# Mutating a minibinder against a cyanobacterial single-stranded DNA-binding protein

Our target was a single-stranded DNA-binding protein from Cyanophyceae, one of a family that coats exposed DNA during replication and repair.

Target sequence: MTWATVTVCGYVAAKPTIRHFERGTVLCSFPVYVNRRKTEGDEVPPLKFQVEIWGNQAETAMNLLDKGARTTVTGRLDEDHYTDKEGQPATALKIRFAEVLDYGVKPAEEPAPASA

The site was a surface of strands and loops, mixing aromatic and charged side chains, and against it sat a helical minibinder of 93 residues.

Starting binder sequence: QFRFLERSIPIVEEMLRFAKKRMTPDDRKAYDAAVEAFDDFQFAFIMAKEQGFSTDSALAALYFALDQVDYLFKRIGASRDFKRFERRIDALQ

Structure prediction before any mutation:
């Protein structure tokens, strides 16, 4: 068999979602944007990866990641081919059976004023 | 967990060979889905064994592959045979 793996560090673009399956396993899925290096004045769109995490790690990712979190993930690089809502062929990059290497941190919030 | 996952591979292969001998062309989509899920399980196991990934992904991939194989066995009228194979996998734990 053959495969490709990829490791990306990027930002979670939407709140992760979770699905449950009949044998009790779970799948957590979320998009990650990876900004591309600009070349002097050029604007380029970010790379977008749909990350898929299975099992106990899926629940951990669901609890710890949110939109805007910086994370590092590694897994099987794959490409989905689908028909978009306008009937045109489209593709999506995926990182399947991924593992989170770094959950990062959410932006710090100001502490609430002391009440006592 | 590595031993259980490793020993499960040849049993799933046997299940897929069993189904292939009995399927009709109408079952091809279900067969291909089961083969794809088994490929994913093998990938996840190799990553756990060789690259330090958690066995979580491999275990989840095995159970998802078994779901696909179960559906395929139902289509070919072999649900009893599926249960027999499943008991062999369960006994590896």
């Amino acid at each position: 068999m053959t495969w490709a793996t990829v490791t990306v560090c990027g930002y979670v673009a939407a709140k992760p979602t979770i699905r449950h399956f009949e044998r009790g396993t779970v799948l957590c899925s979320f998009p990650v944007y990876v900004n591309r290096r600009k070349t002097e004045g050029d604007e380029v769109p970010p790379l977008k990866f749909q990350v898929e995490i299975w099992g106990n790690q899926a629940e951990t990712a669901m609890n710890l990641l949110d939109k805007g979190a910086r994370t590092t993930v590694t897994g099987r690089l794959d490409e989905d081919h689908y028909t978009d809502k306008e009937g045109q062929p489209a593709t999506a990059l995926k990182i399947r059976f991924a593992e989170v290497l770094d959950y990062g941190v959410k932006p710090a919030e100001e502490p609430a004023p002391a009440s006592a | 967990q590595f031993r259980f996952l490793e020993r499960s591979i040849p049993i799933v292969e046997e299940m897929l060979r069993f189904a292939k001998k009995r399927m009709t062309p109408d079952d091809r989509k279900a067969y291909d889905a089961a083969v794809e899920a088994f490929d994913d399980f093998q990938f996840a196991f190799i990553m756990a064994k060789e690259q330090g990934f958690s066995t979580d992904s491999a275990l989840a991939a095995l159970y998802f592959a078994l779901d696909q194989v179960d559906y395929l066995f139902k289509r070919i009228g072999a649900s009893r045979d599926f249960k027999r194979f499943e008991r062999r996998i369960d006994a590896l734990q």

The binder's second helix lay across the target's Trp3, Arg76, Arg96 and Phe97. The following loop met the target's Glu99, and the third helix ran past its Trp54, Phe21 and Arg23.

Nothing here was measured: the structures were predicted, and each mutation's effect was inferred from a computed assessment of the interface. Every variant was made from, and compared with, the best design so far, which we will call the current lead.

## D40L, S54I and Y63R

Let us begin with three mutations made together. The binder's Asp40, in helix 2, formed salt bridges with target Arg76 and Arg96 and rested against Phe97. Its loop residue Ser54 made a backbone hydrogen bond to target Glu99, and its Tyr63, in helix 3, leaned on target Arg23.

This variant ranked far worse than the starting design. It could not be placed reliably on the target, so there were no new contacts to interpret. Removing an acid from between two arginines and putting a positive charge beside a third were both plausible costs, but no single mutation could be blamed.

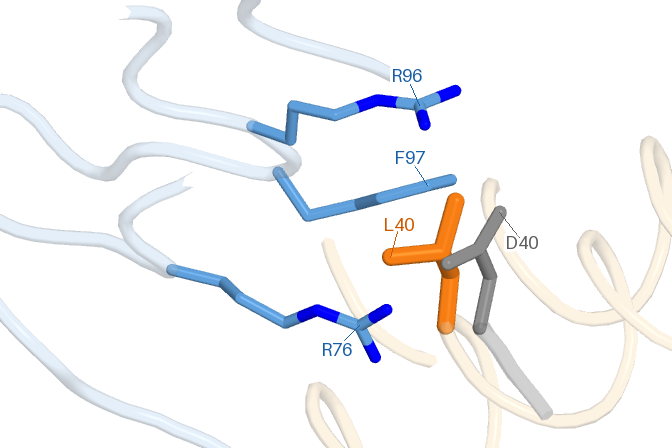
D40L beside target Arg76, Arg96 and Phe97, with the old side chain in gray, the new one in orange and the target's residues in blue. These views use one predicted model apiece and draw its polar contacts as dashes; the discussion ignores those that don't recur across predictions.

## S54M

Here only the binder's Ser54 changed, the small loop residue whose backbone bonded to target Glu99. Methionine underperformed by a wide margin in silico.

The backbone bond survived, and the new side chain reached target Phe97 and Glu99. Elsewhere, binder Met47 gained target Thr5, but Asp39 lost its salt bridge to target Arg76 and Gln42 left target Met1. Perhaps the extra bulk in the loop disturbed the seating of helix 2.

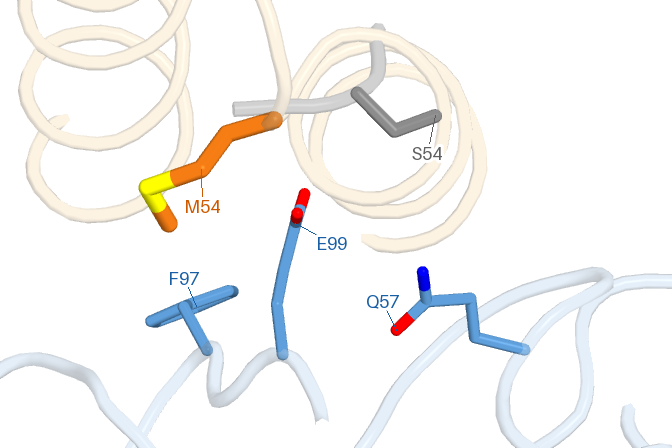
S54M with target Gln57, Phe97 and Glu99.

## A60M

In helix 3, the binder's Ala60 set its methyl group against target Trp54. With methionine there, the design ranked far worse.

Met60 touched target Thr25, Trp54 and Gly55, and binder Tyr63 also reached Thr25. Notice that added contacts did not make a better design. They offered no direct explanation, although a long side chain may have been awkward where the helix passed close to the target.

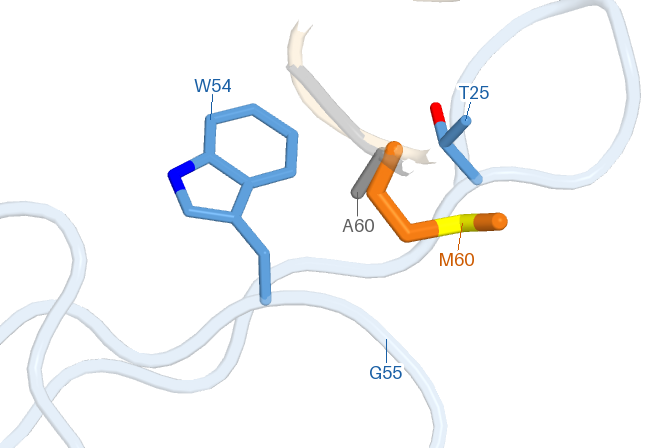
A60M with target Thr25, Trp54 and Gly55.

## A61G

One residue along, the binder's Ala61 rested on target Phe97, and this mutation removed its methyl group. The variant outperformed the starting design in silico and became the current lead.

Gly61 only grazed Phe97, while binder Ala44, in helix 2, now met that ring. Glycine usually costs a helix some stability, but here the space it left may have let Phe97 settle between the two helices.

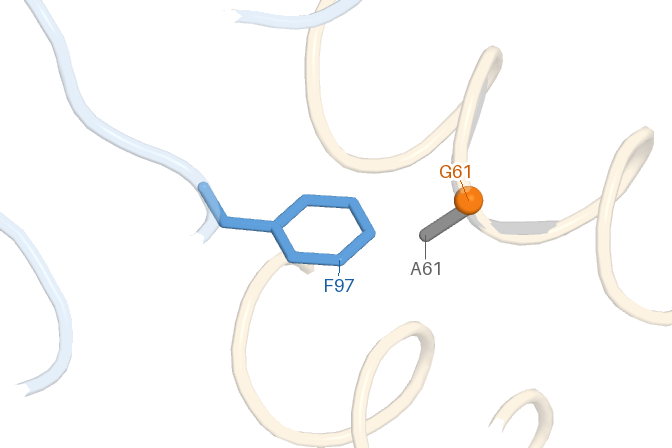
A61G with target Phe97.

## D39S

With Gly61 carried forward, we come to the binder's Asp39, which formed a salt bridge from helix 2 to target Arg76. Serine in its place ranked worse.

Ser39 still hydrogen-bonded to Arg76, but a neutral hydroxyl was probably an incomplete substitute for a carboxylate. Binder Glu36 also came near target Asp78, bringing like charges together.

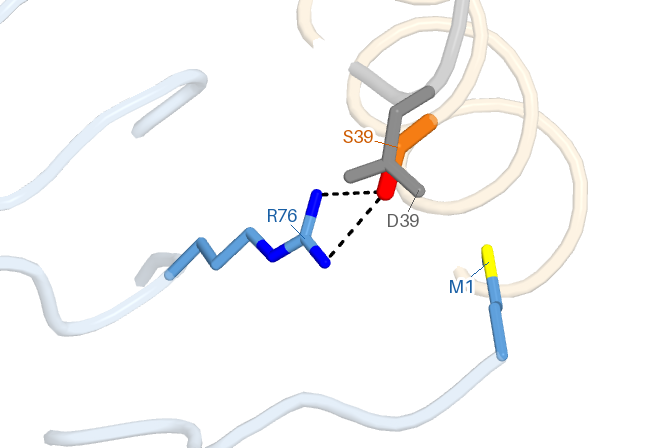
D39S with target Met1 and Arg76.

## D40M

The neighbouring binder acid, Asp40, paired with target Arg76 and Arg96 and touched Phe97. Changed on its own to methionine, it left the design ranking far below the current lead.

Met40 lay against all three partners, yet could form neither salt bridge. The likely lesson was that this position needed charge, and that filling the space was not enough.

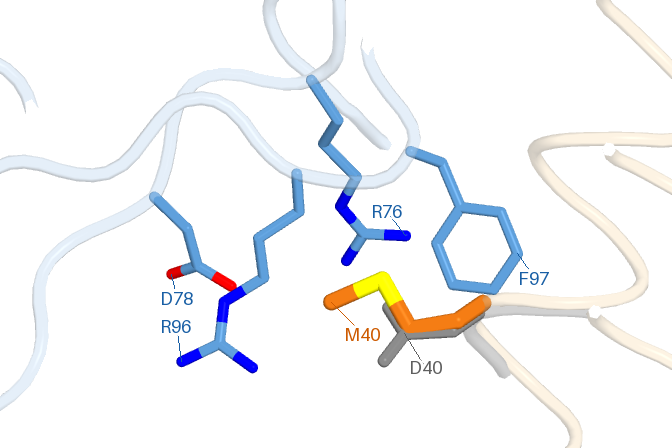
D40M with target Arg76, Asp78, Arg96 and Phe97.

## Q42M, A44T and D70E

In the binder's helix 2, Gln42 touched target Met1 and Ala44 touched target Phe97. In helix 3, Asp70 formed a salt bridge with target Arg23. Together, the three mutations underperformed in silico.

Each new residue kept its partner, and binder Ser57 gained a hydrogen bond to target Glu99. However, the binder's Phe43, Ile46 and Phe82 lost contact with the target's Phe97, Met1 and Arg23, respectively. A branched threonine might have crowded Phe97, though this variant did not isolate that effect.

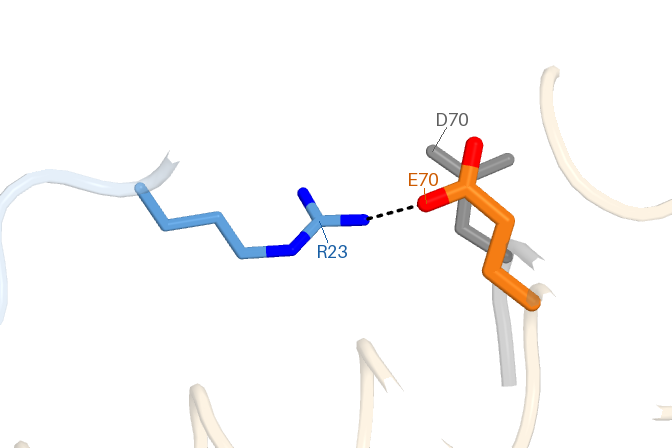
D70E with target Arg23.

## D56T, F64M and E86A

The binder's Asp56, early in helix 3, lay against target Gly55 and Asn56, hydrogen-bonding to Asn56 and to the backbone of both Asn56 and Gln57. Binder Phe64 sat against target Phe21 and Trp54, and Glu86 reached from helix 4 to pair with target Arg23. This combination ranked worse.

Thr56 made only glancing contact, Met64 kept both aromatic partners, and Ala86 had no lasting contact. Target Arg23 also lost the binder's Leu66, Asp70 and Phe82. Either the missing hydrogen bonds or the thinner cluster around Arg23 could have contributed.

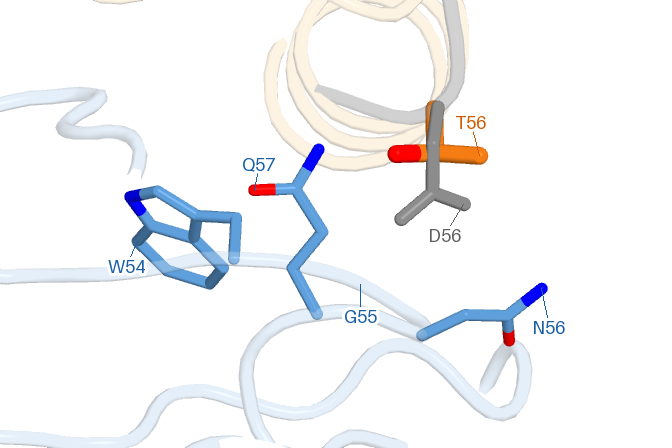
D56T with target Trp54, Gly55, Asn56 and Gln57.

## A60S

Back at the binder's Ala60, against target Trp54, this mutation added just a hydroxyl. The ranking was essentially unchanged, and the current lead kept its alanine.

Ser60 held on to Trp54 and hydrogen-bonded to target Thr25. Meanwhile binder Glu36 approached the like-charged target Asp78, and binder Phe82 left target Arg23. Set beside the methionine result, this suggested that small size mattered more here than polarity.

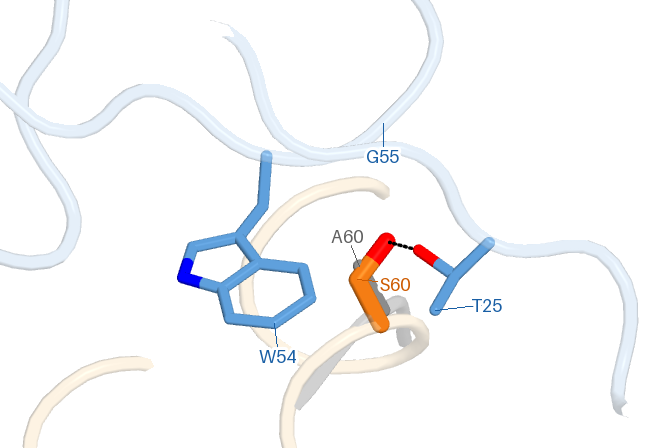
A60S with target Thr25, Trp54 and Gly55.

## F43M

From helix 2, the binder's Phe43 touched target Trp3, Thr5, Arg76 and Phe97. Exchanging its ring for methionine gave a variant that underperformed heavily in silico.

Met43 kept Trp3 and Arg76 and picked up target Met1, but lost Thr5 and Phe97. Binder Met47 moved from Trp3 to target Gly75 and Arg76, and binder Asp39 lost its salt bridge. A broad, rigid ring probably organized this patch in a way that a flexible chain could not.

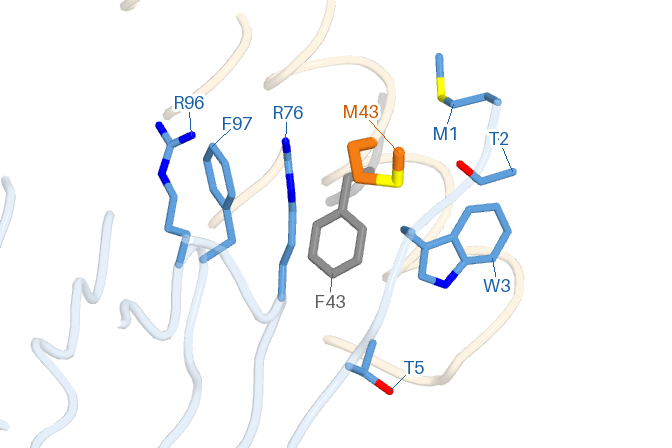
F43M among target residues including Met1, Trp3, Thr5, Arg76 and Phe97.

## F53Q, S54H and D56Q

Now consider the binder's loop and the beginning of helix 3. Phe53 covered target Thr74 and Glu99, Ser54 bonded through its backbone to Glu99, and Asp56 hydrogen-bonded to target Asn56 and Gln57. The triple variant ranked far worse.

Gln53 scarcely reached the target. His54 kept the backbone bond, added one to the backbone of target Phe97, and touched Thr74, Ala98 and Glu99. Binder Gln56 still bonded to Asn56, but no longer to the target's backbone. The lost ring, the lost bonds and the bulk at position 54 were all possible causes.

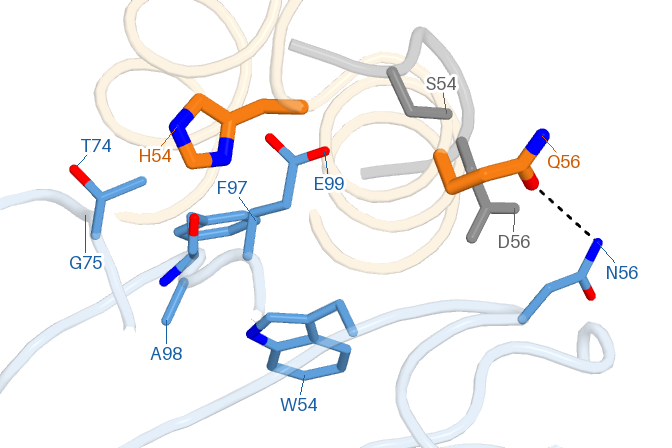
S54H and D56Q with target residues including Asn56, Thr74, Phe97, Ala98 and Glu99.

## G61V

The binder's Gly61 only brushed target Phe97, and this mutation gave it a branched side chain. Valine ranked worse than glycine.

Val61 contacted target Trp54 and Phe97, and some contacts formed elsewhere, but the binder's Asp39, Gln42 and Phe43 lost the target's Arg76, Met1 and Thr5, respectively. Since glycine had also outperformed alanine, a side chain here seemed to hinder the fit of helix 2.

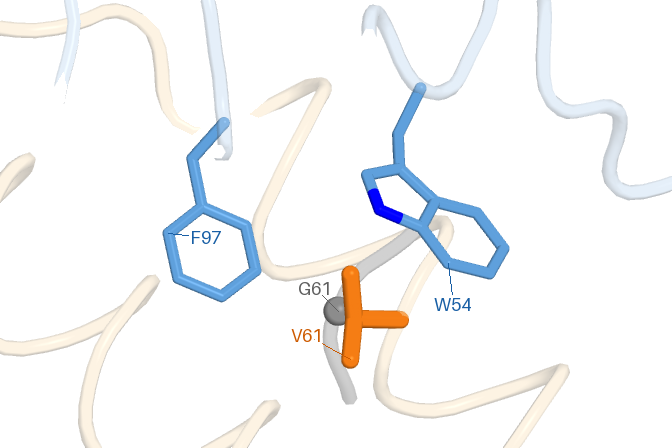
G61V with target Trp54 and Phe97.

## S54P, D56E and L66P

These mutations altered the binder's Ser54, bonded to target Glu99; its Asp56, bonded to target Asn56 and Gln57; and its Leu66, which lay against target Arg23. In silico, the result underperformed severely.

No dependable arrangement of the complex emerged. Proline lacks a backbone amide hydrogen, so it could have disrupted the loop's bonding or helix 3, but those effects could not be separated from that of the longer acid.

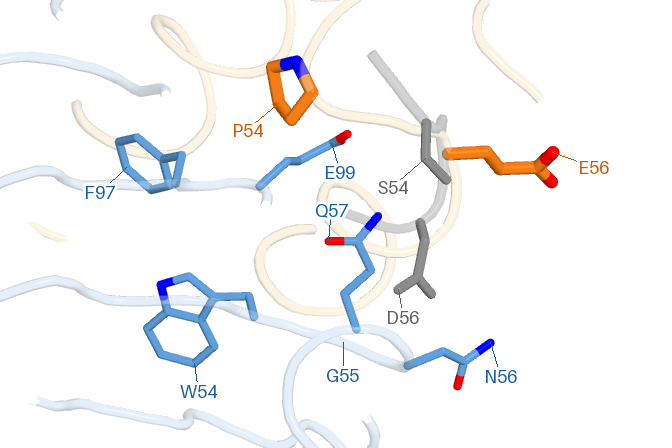
D56E and S54P with target residues including Gly55, Asn56, Gln57 and Glu99.

## F38L, F64Y and D70E

The binder's Phe38, in helix 2, had no persistent contact with the target. In helix 3, Phe64 lay against target Phe21 and Trp54, and Asp70 paired with target Arg23. This variant ranked better, and all three mutations joined Gly61 in the current lead.

Leu38 likewise made no lasting contact, and Tyr64 kept both aromatic partners. Glu70 retained the salt bridge while coming near the like-charged target Glu22, and binder Phe82 lost Arg23. These contacts did not explain the gain. Recall that D70E had also appeared in a variant that ranked worse; none of the three could be credited alone.

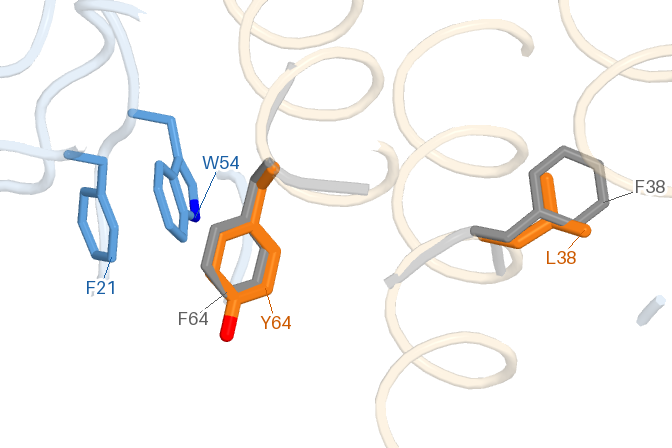
F64Y and F38L with target Phe21 and Trp54.

## F45Y

The binder's Phe45, in helix 2, had no regular partner on the target. Tyrosine there ranked about level with the current lead and was not kept. It found no partner either, which probably explained why the extra hydroxyl mattered so little.

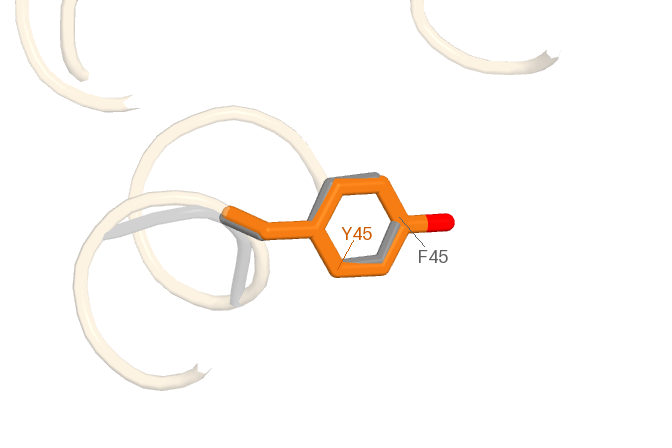
F45Y, with no target residue near enough to be drawn.

## R84E

This mutation reversed the charge of the binder's Arg84, a helix 4 residue without sustained target contact. The ranking hardly moved, and arginine stayed.

Glu84 remained out of the interface. Elsewhere, binder Glu36 gained a salt bridge to target Arg96 but also approached target Asp78, so attraction and repulsion may have offset each other.

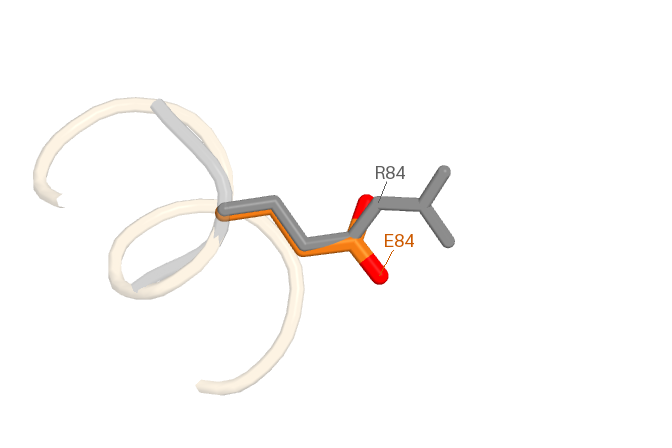
R84E, with no target residue close enough to appear.

## F38L, A61G, F64Y and D70E together

The best design overall carried these four mutations. It ranked far better than the starting design, and its interface was predicted with confidence.

Final binder sequence: QFRFLERSIPIVEEMLRFAKKRMTPDDRKAYDAAVEALDDFQFAFIMAKEQGFSTDSALAGLYYALDQVEYLFKRIGASRDFKRFERRIDALQ

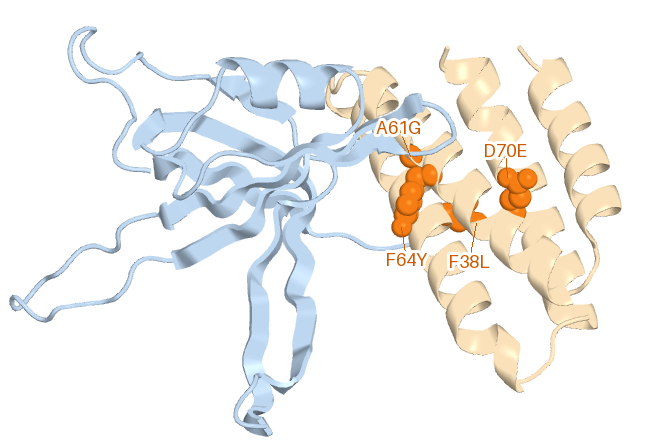
The whole final complex, with the target in pale blue, the binder in pale orange and the side chains that differ from the start as orange spheres.

So what did this target want from a binder? Along helix 2, the predictions favored acids at positions 39 and 40, facing target Arg76 and Arg96, and phenylalanine at 43, spanning the patch around target Trp3 and Phe97. Where the binder came close, they favored small residues: serine at 54, alanine or serine at 60, and glycine at 61.

With less certainty, because these positions changed only in combination, they favored phenylalanine at binder position 53, aspartate at 56 to bond with the target's backbone, an aromatic ring at 64 against target Phe21 and Trp54, and acids at 70 and 86 around target Arg23.

The predictions argued against neutralizing the acids at 39 and 40, giving up the ring at 43, and probably against proline in the contact loop or helix 3. They also disfavored bulk at 54, 60 and 61, where larger side chains touched more of the target and still ranked worse.